User: How can an antibody complement a site where charged side chains sit among aromatic rings and exposed backbone? The target is a ZPR1-type zinc finger domain protein from a Thermoprotei archaeon.

Target: MTHERVTKIAEDVVKCPLCGEESLRLSIFLYDAPYIGKIIVQTGRCSSCGFKWSNVGLAEYSKPKRILLQVKGTDELNALVVKTAEATIKIPELGIEITPGPAAQGYITTVEGVLHRVLEHVPTECLNEESECYPKVQRIREAAEGQHEFTLIIEDPSGRSTITGEKIRVVEEELK

Starting Fv: VH: QVQLQQWGAGLLKPSETLSLTCGVYGESLTGYFWSWVRQPPGKRLEWIGEIDGFGDIIYHPSLKSRVTISLDMSKNQFSLNLTSVTAADTAVYFCARLYDQTTNALDPWGQGTLVTVSS VL: DIQMTQSPSFVSASVGDRVTITCRASQGVRGLNAWYQQKPGKAPKLVIYAYSTLHSGVPSRFSGSGSGTEFTLTISSLQPEDFATYYCQHGGIYYSFGQGTKLEIK

Computed backbone of the complex, before any changes:
């Protein structure tokens, strides 16, 4: 890797959740992310079946935590989100709860980007104006455009998720 | 919405280096895997290789000796270089995002760039 | 590389017809598979992935089925906008595409 902010620090081989072989090869990086700080990144490919996995999280250890952000406008929508694979995302006003499954991924995105990831997986029937779920999809689109206030909640038993940005107020509390 | 736009020179002479760039808009490179795919005229799609947002790479073995895929994290772009081109490298070249790592499906794709290698 | 073979290579059909396209892989694909629609001069568009999962925004007349090494794409009632070339794909260690099925208006 030629980027000064990224250093490969370890490798590991684990059981692939898709094919079951001990062939999911993980590369582990330390990344000094702009505006966020030091994070640990894990990326991997199964050498038997091609399954891919990734995770991200703050390098510094923390206790399990809940993170809350009131999204009122553009400052919050542009905030950066580090979501570990272990974390649950909740947005009560939009009826969104994303719990991690066995192959859950970690990622870095914006608050707006979280909403776009939800929209990419909307069932096709919900795009029909006559469906009962259509108004919910439209409300999510409008929220991503800044037309609705909402609460973004991240619950992370690993404690390594974060939300950061200018002119925003993030509340963190311990998960028990 | 994520959008991919690509650019680069479309007309090359034999032995030159093909160089294309894909700009990613609406999402960070760090969240996904990114591929290059080509389609020779009238033929099937051919996968070239992929890079993740932190620079880990895999190439198709048939092109491995001539191909380089790279990132520019500051510009949110990734690039394809293919050296020593011949007429056999004439194709439409696409960049694409790995939609979901659990399925390895590609979406979205760039608009495509026709690269013609003169004989 | 996994070899991907589509059948048929060509379909001539009318609006309203039911069409089924089959893809056979030389090895099991484990749900790392997809179908794409491509119109002339355009990039492919994702239709179906993981055997039967309909991609968001794709009309419900499209469906997929299969397991192991064989999977299908079905269009239950052809519309004018469905005439295109369809490619199957496996995304293993290296990605492989079928040779394509051209669907033309009769």
């Amino acid at each position: 890797m030629t980027h000064e902010r990224v250093t490969k620090i370890a490798e590991d081989v684990v059981k692939c959740p898709l094919c079951g072989e001990e062939s999911l090869r993980l590369s582990i990086f330390l990344y000094d992310a702009p505006y966020i700080g030091k994070i640990i990144v894990q990326t991997g490919r199964c050498s038997s079946c091609g399954f891919k996995w990734s995770n991200v999280g703050l390098a510094e250890y923390s206790k399990p935590k809940r993170i809350l952000l009131q999204v009122k406008g553009t400052d919050e929508l542009n905030a950066l989100v580090v979501k570990t694979a272990e974390a649950t995302i909740k947005i009560p006003e939009l009826g969104i709860e994303i719990t991690p499954g066995p192959a859950a991924q970690g990622y870095i995105t914006t608050v707006e980007g979280v909403l776009h990831r939800v929209l990419e997986h909307v069932p096709t029937e919900c795009l029909n104006e006559e469906s009962e779920c259509y108004p919910k999809v439209q409300r999510i689109r409008e929220a991503a455009e800044g037309q609705h206030e909402f609460t973004l909640i991240i619950e992370d038993p690993s404690g390594r998720s974060t939300i950061t940005g200018e002119k925003i107020r993030v509340v963190e509390e311990e998960l028990k | 919405q994520v959008q991919l736009q690509q650019w680069g020179a479309g007309l090359l002479k034999p032995s030159e280096t093909l160089s294309l760039t894909c700009g990613v808009y609406g999402e960070s490179l760090t969240g996904y895997f990114w591929s290059w795919v080509r389609q020779p005229p009238g033929k099937r799609l051919e996968w070239i290789g992929e890079i993740d947002g932190f620079g880990d790479i895999i190439y198709h073995p048939s092109l491995k000796s001539r191909v380089t895929i790279s990132l520019d994290m500051s510009k949110n772009q990734f690039s394809l270089n293919l050296t020593s081109v011949t007429a056999a490298d004439t194709a439409v070249y696409f960049c694409a995002r790995l939609y979901d790592q659990t399925t390895n499906a590609l979406d979205p794709w760039g608009q495509g760039t026709l690269v013609t290698v003169s004989s | 590389d996994i070899q991907m073979t589509q059948s048929p290579s060509f379909v001539s059909a009318s609006v309203g017809d039911r069409v089924t396209i089959t893809c056979r892989a030389s090895q099991g694909v484990r749900g790392l598979n997809a179908w794409y629609q491509q119109k002339p001069g355009k990039a492919p568009k994702l239709v179906i992935y993981a055997y039967s999962t309909l991609h968001s925004g794709v009309p419900s007349r499209f469906s997929g089925s299969g397991s192991g090494t064989e999977f299908t794409l079905t269009i239950s009632s052809l519309q004018p906008e469905d005439f295109a070339t369809y490619y199957c794909q496996h995304g293993g260690i290296y990605y492989s595409f079928g040779q394509g099925t051209k669907l033309e208006i009769k």

Advisor: It has to cover nonpolar surface while replacing the water that polar groups lose. The structures and the direction of every binding change here are computed, with no measurement to confirm them. Numbering is sequential along each chain, not by an antibody scheme.

User: Light-chain Y95 hydrogen-bonds to target K52. What does Y to G at position 95 do?

Advisor: Predicted binding hardly moves. Glycine has no lasting contact, so that bond appears dispensable. The starting design remains the running best.

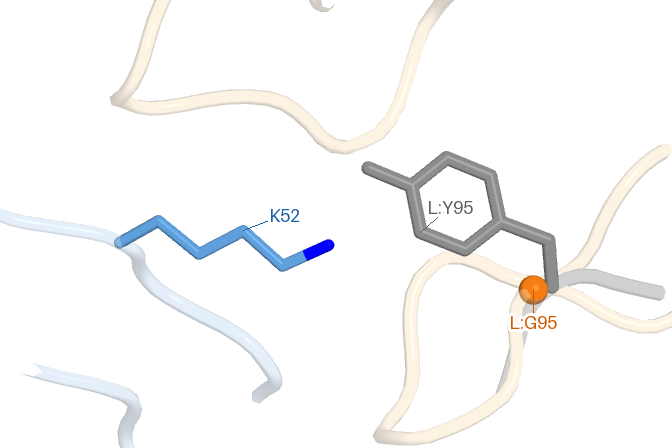
Light-chain Y to G at position 95 beside target K52, with the old side chain gray, the new orange and target residues blue. Throughout, dashed lines are the polar contacts of just the one model drawn; the description keeps to bonds found in a majority of the models.

User: What about heavy-chain D to E at position 56 with light-chain I to V at position 93? The aspartate salt-bridges target R45, and the isoleucine touches target S47.

Advisor: The pair is expected to help and becomes the running best. Glutamate keeps a backbone hydrogen bond to target R45 while salt-bridging K8, hydrogen-bonding to S27 and touching F29. Valine meets target S47, S48 and C49. Longer reach and a snugger loop fit may both contribute, but their effects are not separable.

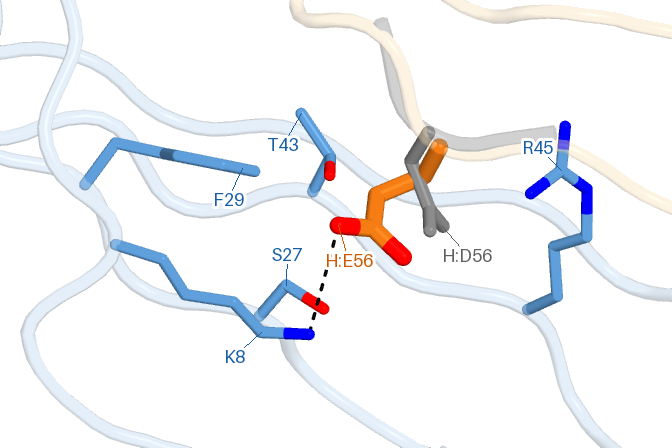
Heavy-chain D to E at position 56, with target K8, S27, F29, T43 and R45.

User: Take heavy-chain N to I at position 104 with light-chain S to N at position 56. The original asparagine hydrogen-bonds to target G50's backbone; the serine grazes the helix around target E120.

Advisor: This design is expected to hurt greatly and is dropped. Light-chain N56 bonds to the backbone of target L119 and E120, but heavy-chain I104 only brushes target K52, and light-chain contacts with target C19, S48 and C49 disappear. Losing the G50 bond may loosen those loops, though either mutation could be responsible.

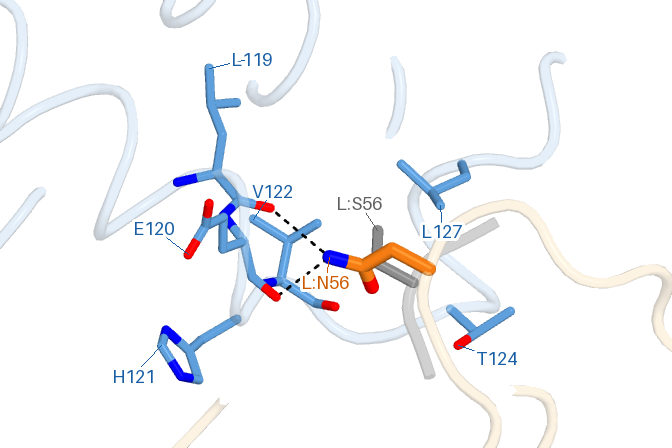
Light-chain S to N at position 56, with target L119, E120 and L127.

User: Heavy-chain I58 rests against target R45. How does I to E at position 58 fare?

Advisor: No real change is expected, so isoleucine stays. Glutamate still touches target R45 and adds a salt bridge to R25, perhaps only repaying the cost of shedding water.

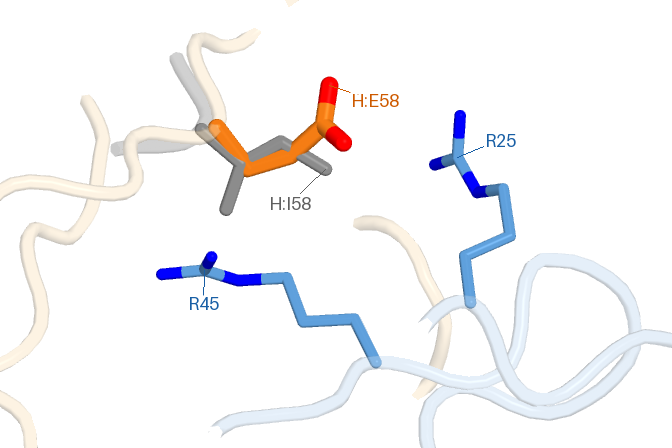
Heavy-chain I to E at position 58, with target R25 and R45.

User: Consider heavy-chain R to E at position 97 with light-chain V to Q at position 93. The arginine salt-bridges target E120, and the valine covers target S47 through C49.

Advisor: Together they are expected to hurt, and neither is kept. The salt bridge vanishes, and glutamine contacts only target S47. Placing an acid near another acid is a plausible cause, although the reduced loop contact may also matter.

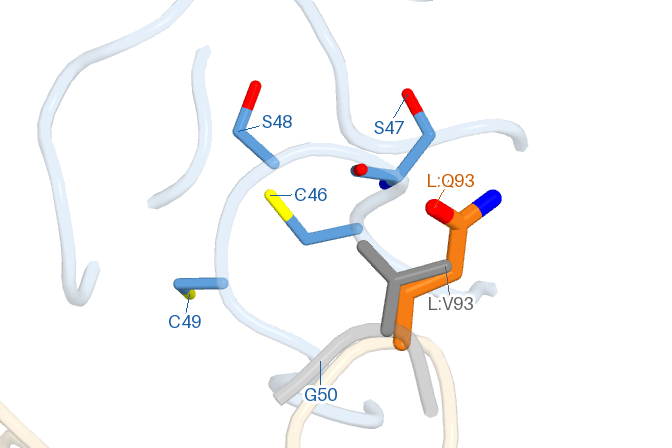
Light-chain V to Q at position 93, with target C46 through G50.

User: Light-chain Y49 skims target H121. What follows from Y to R at position 49?

Advisor: The prediction is about level, and the running best stands. Arginine only grazes target E120, probably too loosely to benefit from the opposite charge.

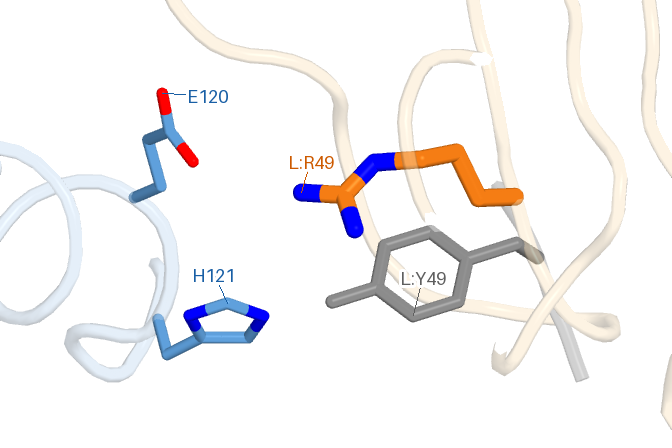
Light-chain Y to R at position 49, with target E120 and H121.

User: And heavy-chain G to N at position 55, where glycine lightly touches target M1?

Advisor: That is expected to hurt, so glycine stays. Asparagine finds no stable partner, and heavy-chain M73 shifts from target V6 and Y31 to M1. The loop may need a backbone shape that glycine adopts more easily.

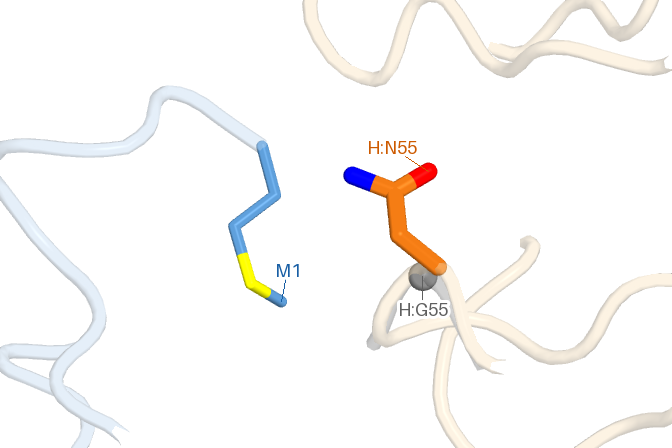
Heavy-chain G to N at position 55, with target M1.

User: Heavy-chain G31 lightly touches target R117. What about G to N at position 31?

Advisor: This mutation is expected to help, and it joins the running best. Asparagine hydrogen-bonds to the backbone of target I108. Its short amide probably satisfies an exposed strand group that glycine cannot reach.

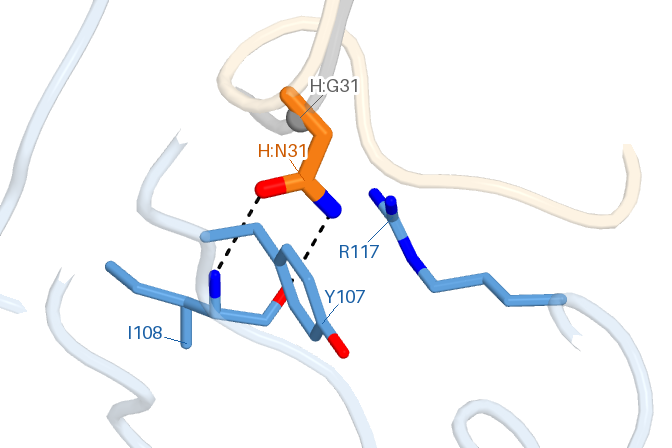
Heavy-chain G to N at position 31, with target Y107, I108 and R117.

User: Heavy-chain F33 lies against target R45 and K52. How does F to I at position 33 compare?

Advisor: Isoleucine is expected to hurt and is set aside. It retains target K52 but loses R45, and heavy-chain D52 leaves target T43 for R45. A flat ring likely spans these long basic side chains better than a branched group.

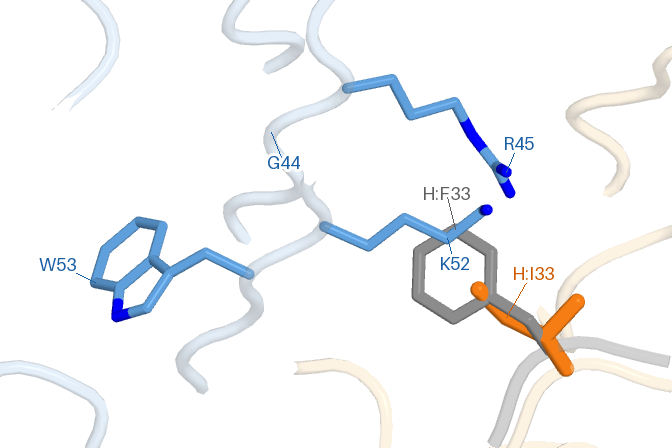
Heavy-chain F to I at position 33, with target R45 and K52.

User: Suppose the heavy chain takes Y to L at position 32 and I to M at position 51. The tyrosine hydrogen-bonds to target R117; the isoleucine grazes target R45.

Advisor: The combination is expected to hurt, leaving the running best in place. Leucine makes no persistent contact, and methionine remains marginal. Losing contact with target R117 may explain it, though methionine could also disturb its own loop.

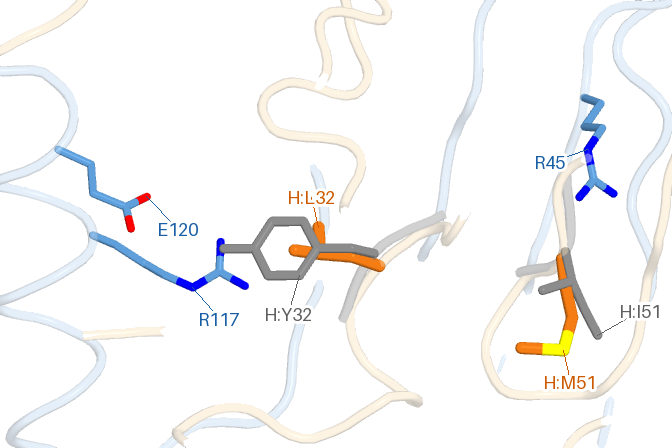
Heavy-chain Y to L at position 32 and I to M at position 51, with target R45, R117 and E120.

User: Back at the ring against target R45 and K52, what does heavy-chain F to Y at position 33 do?

Advisor: It is expected to make little difference, so phenylalanine remains. Tyrosine preserves that packing and adds hydrogen bonds to the backbone of target G44 and W53. Given the isoleucine result, the ring seems to matter more than the hydroxyl.

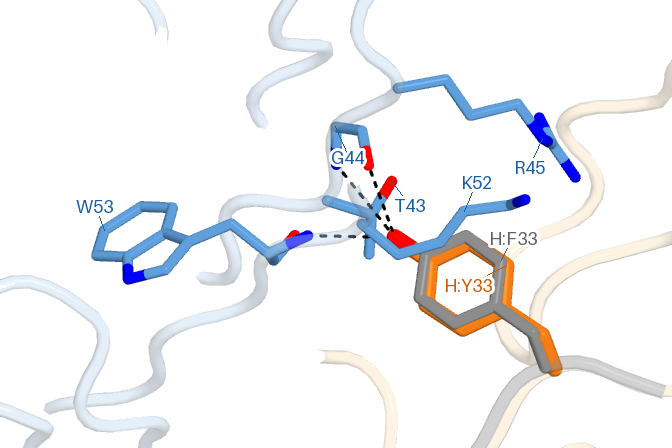
Heavy-chain F to Y at position 33, with target G44, R45, K52 and W53.

User: What of heavy-chain N to L at position 31 plus T to L at position 102? The asparagine bonds to target I108's backbone, and the threonine touches target F51.

Advisor: These mutations are expected to hurt and are not carried forward. The leucines touch the same target residues, but the backbone bond is gone. Heavy-chain R97 also loses target E120, and heavy-chain Y99 stops resting on target H121. Either the missing amide or added bulk could be the cause.

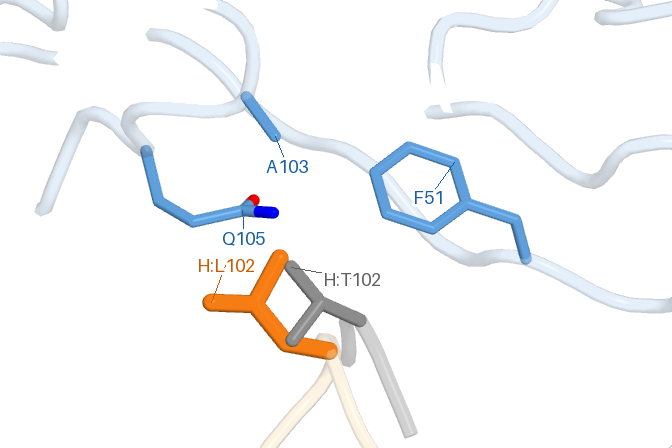
Heavy-chain T to L at position 102, with target F51, A103 and Q105.

User: Light-chain R30 contacts target C19. How about R to V at position 30?

Advisor: Computed binding is much the same, and arginine stays. Valine meets target L18 and C49 while light-chain V93 loses C49, which looks like an even trade.

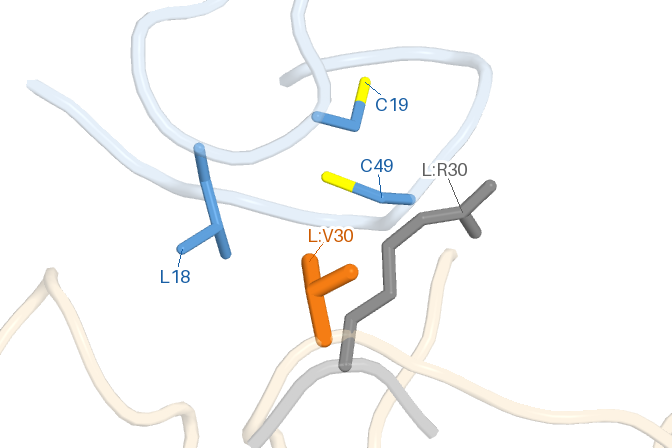
Light-chain R to V at position 30, with target L18, C19 and C49.

User: Heavy-chain Y32 hydrogen-bonds to target R117. What happens with Y to W at position 32?

Advisor: It is expected neither to help nor to hurt, so tyrosine is retained. Tryptophan lies against target R117, suggesting that aromatic contact with arginine can replace the hydrogen bond.

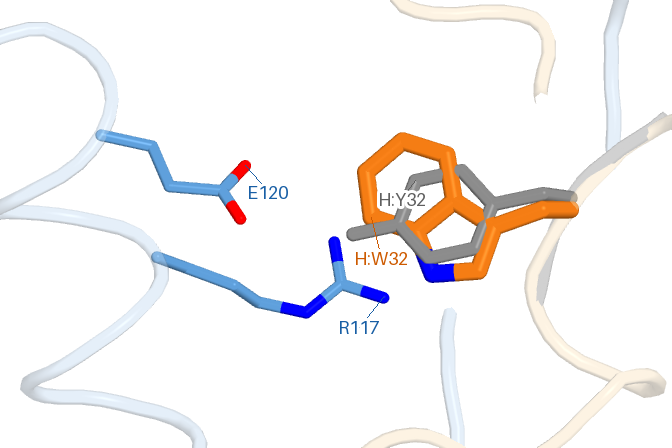
Heavy-chain Y to W at position 32, with target R117 and E120.

User: Which design is best overall, and what does this target want?

Advisor: The best carries heavy-chain G to N at position 31 and D to E at position 56, plus light-chain I to V at position 93. It is predicted to bind far better than the start, with a confidently modelled interface.

Final Fv: VH: QVQLQQWGAGLLKPSETLSLTCGVYGESLTNYFWSWVRQPPGKRLEWIGEIDGFGEIIYHPSLKSRVTISLDMSKNQFSLNLTSVTAADTAVYFCARLYDQTTNALDPWGQGTLVTVSS VL: DIQMTQSPSFVSASVGDRVTITCRASQGVRGLNAWYQQKPGKAPKLVIYAYSTLHSGVPSRFSGSGSGTEFTLTISSLQPEDFATYYCQHGGVYYSFGQGTKLEIK

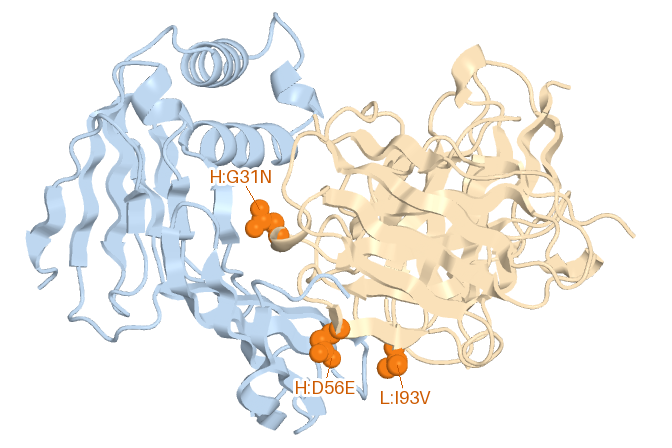
The whole final complex, with the target pale blue, the binder pale orange and side chains that differ from the start as orange spheres.

The predictions favor an interface carried mainly by the heavy chain: an amide at 31 for target I108's backbone, an aromatic ring at 33 across target R45 and K52, and glycine at 55. With less certainty, because the evidence involves paired mutations, they favor a heavy-chain aromatic at 32, a long acid at 56 reaching target K8, arginine at 97 facing target E120 and an amide at 104 for target G50, alongside a compact valine at light-chain 93.

They discourage replacing backbone-binding amides with nonpolar groups, removing those rings, or facing target E120 with an acid. An extra hydrogen bond or salt bridge does not by itself ensure better predicted binding.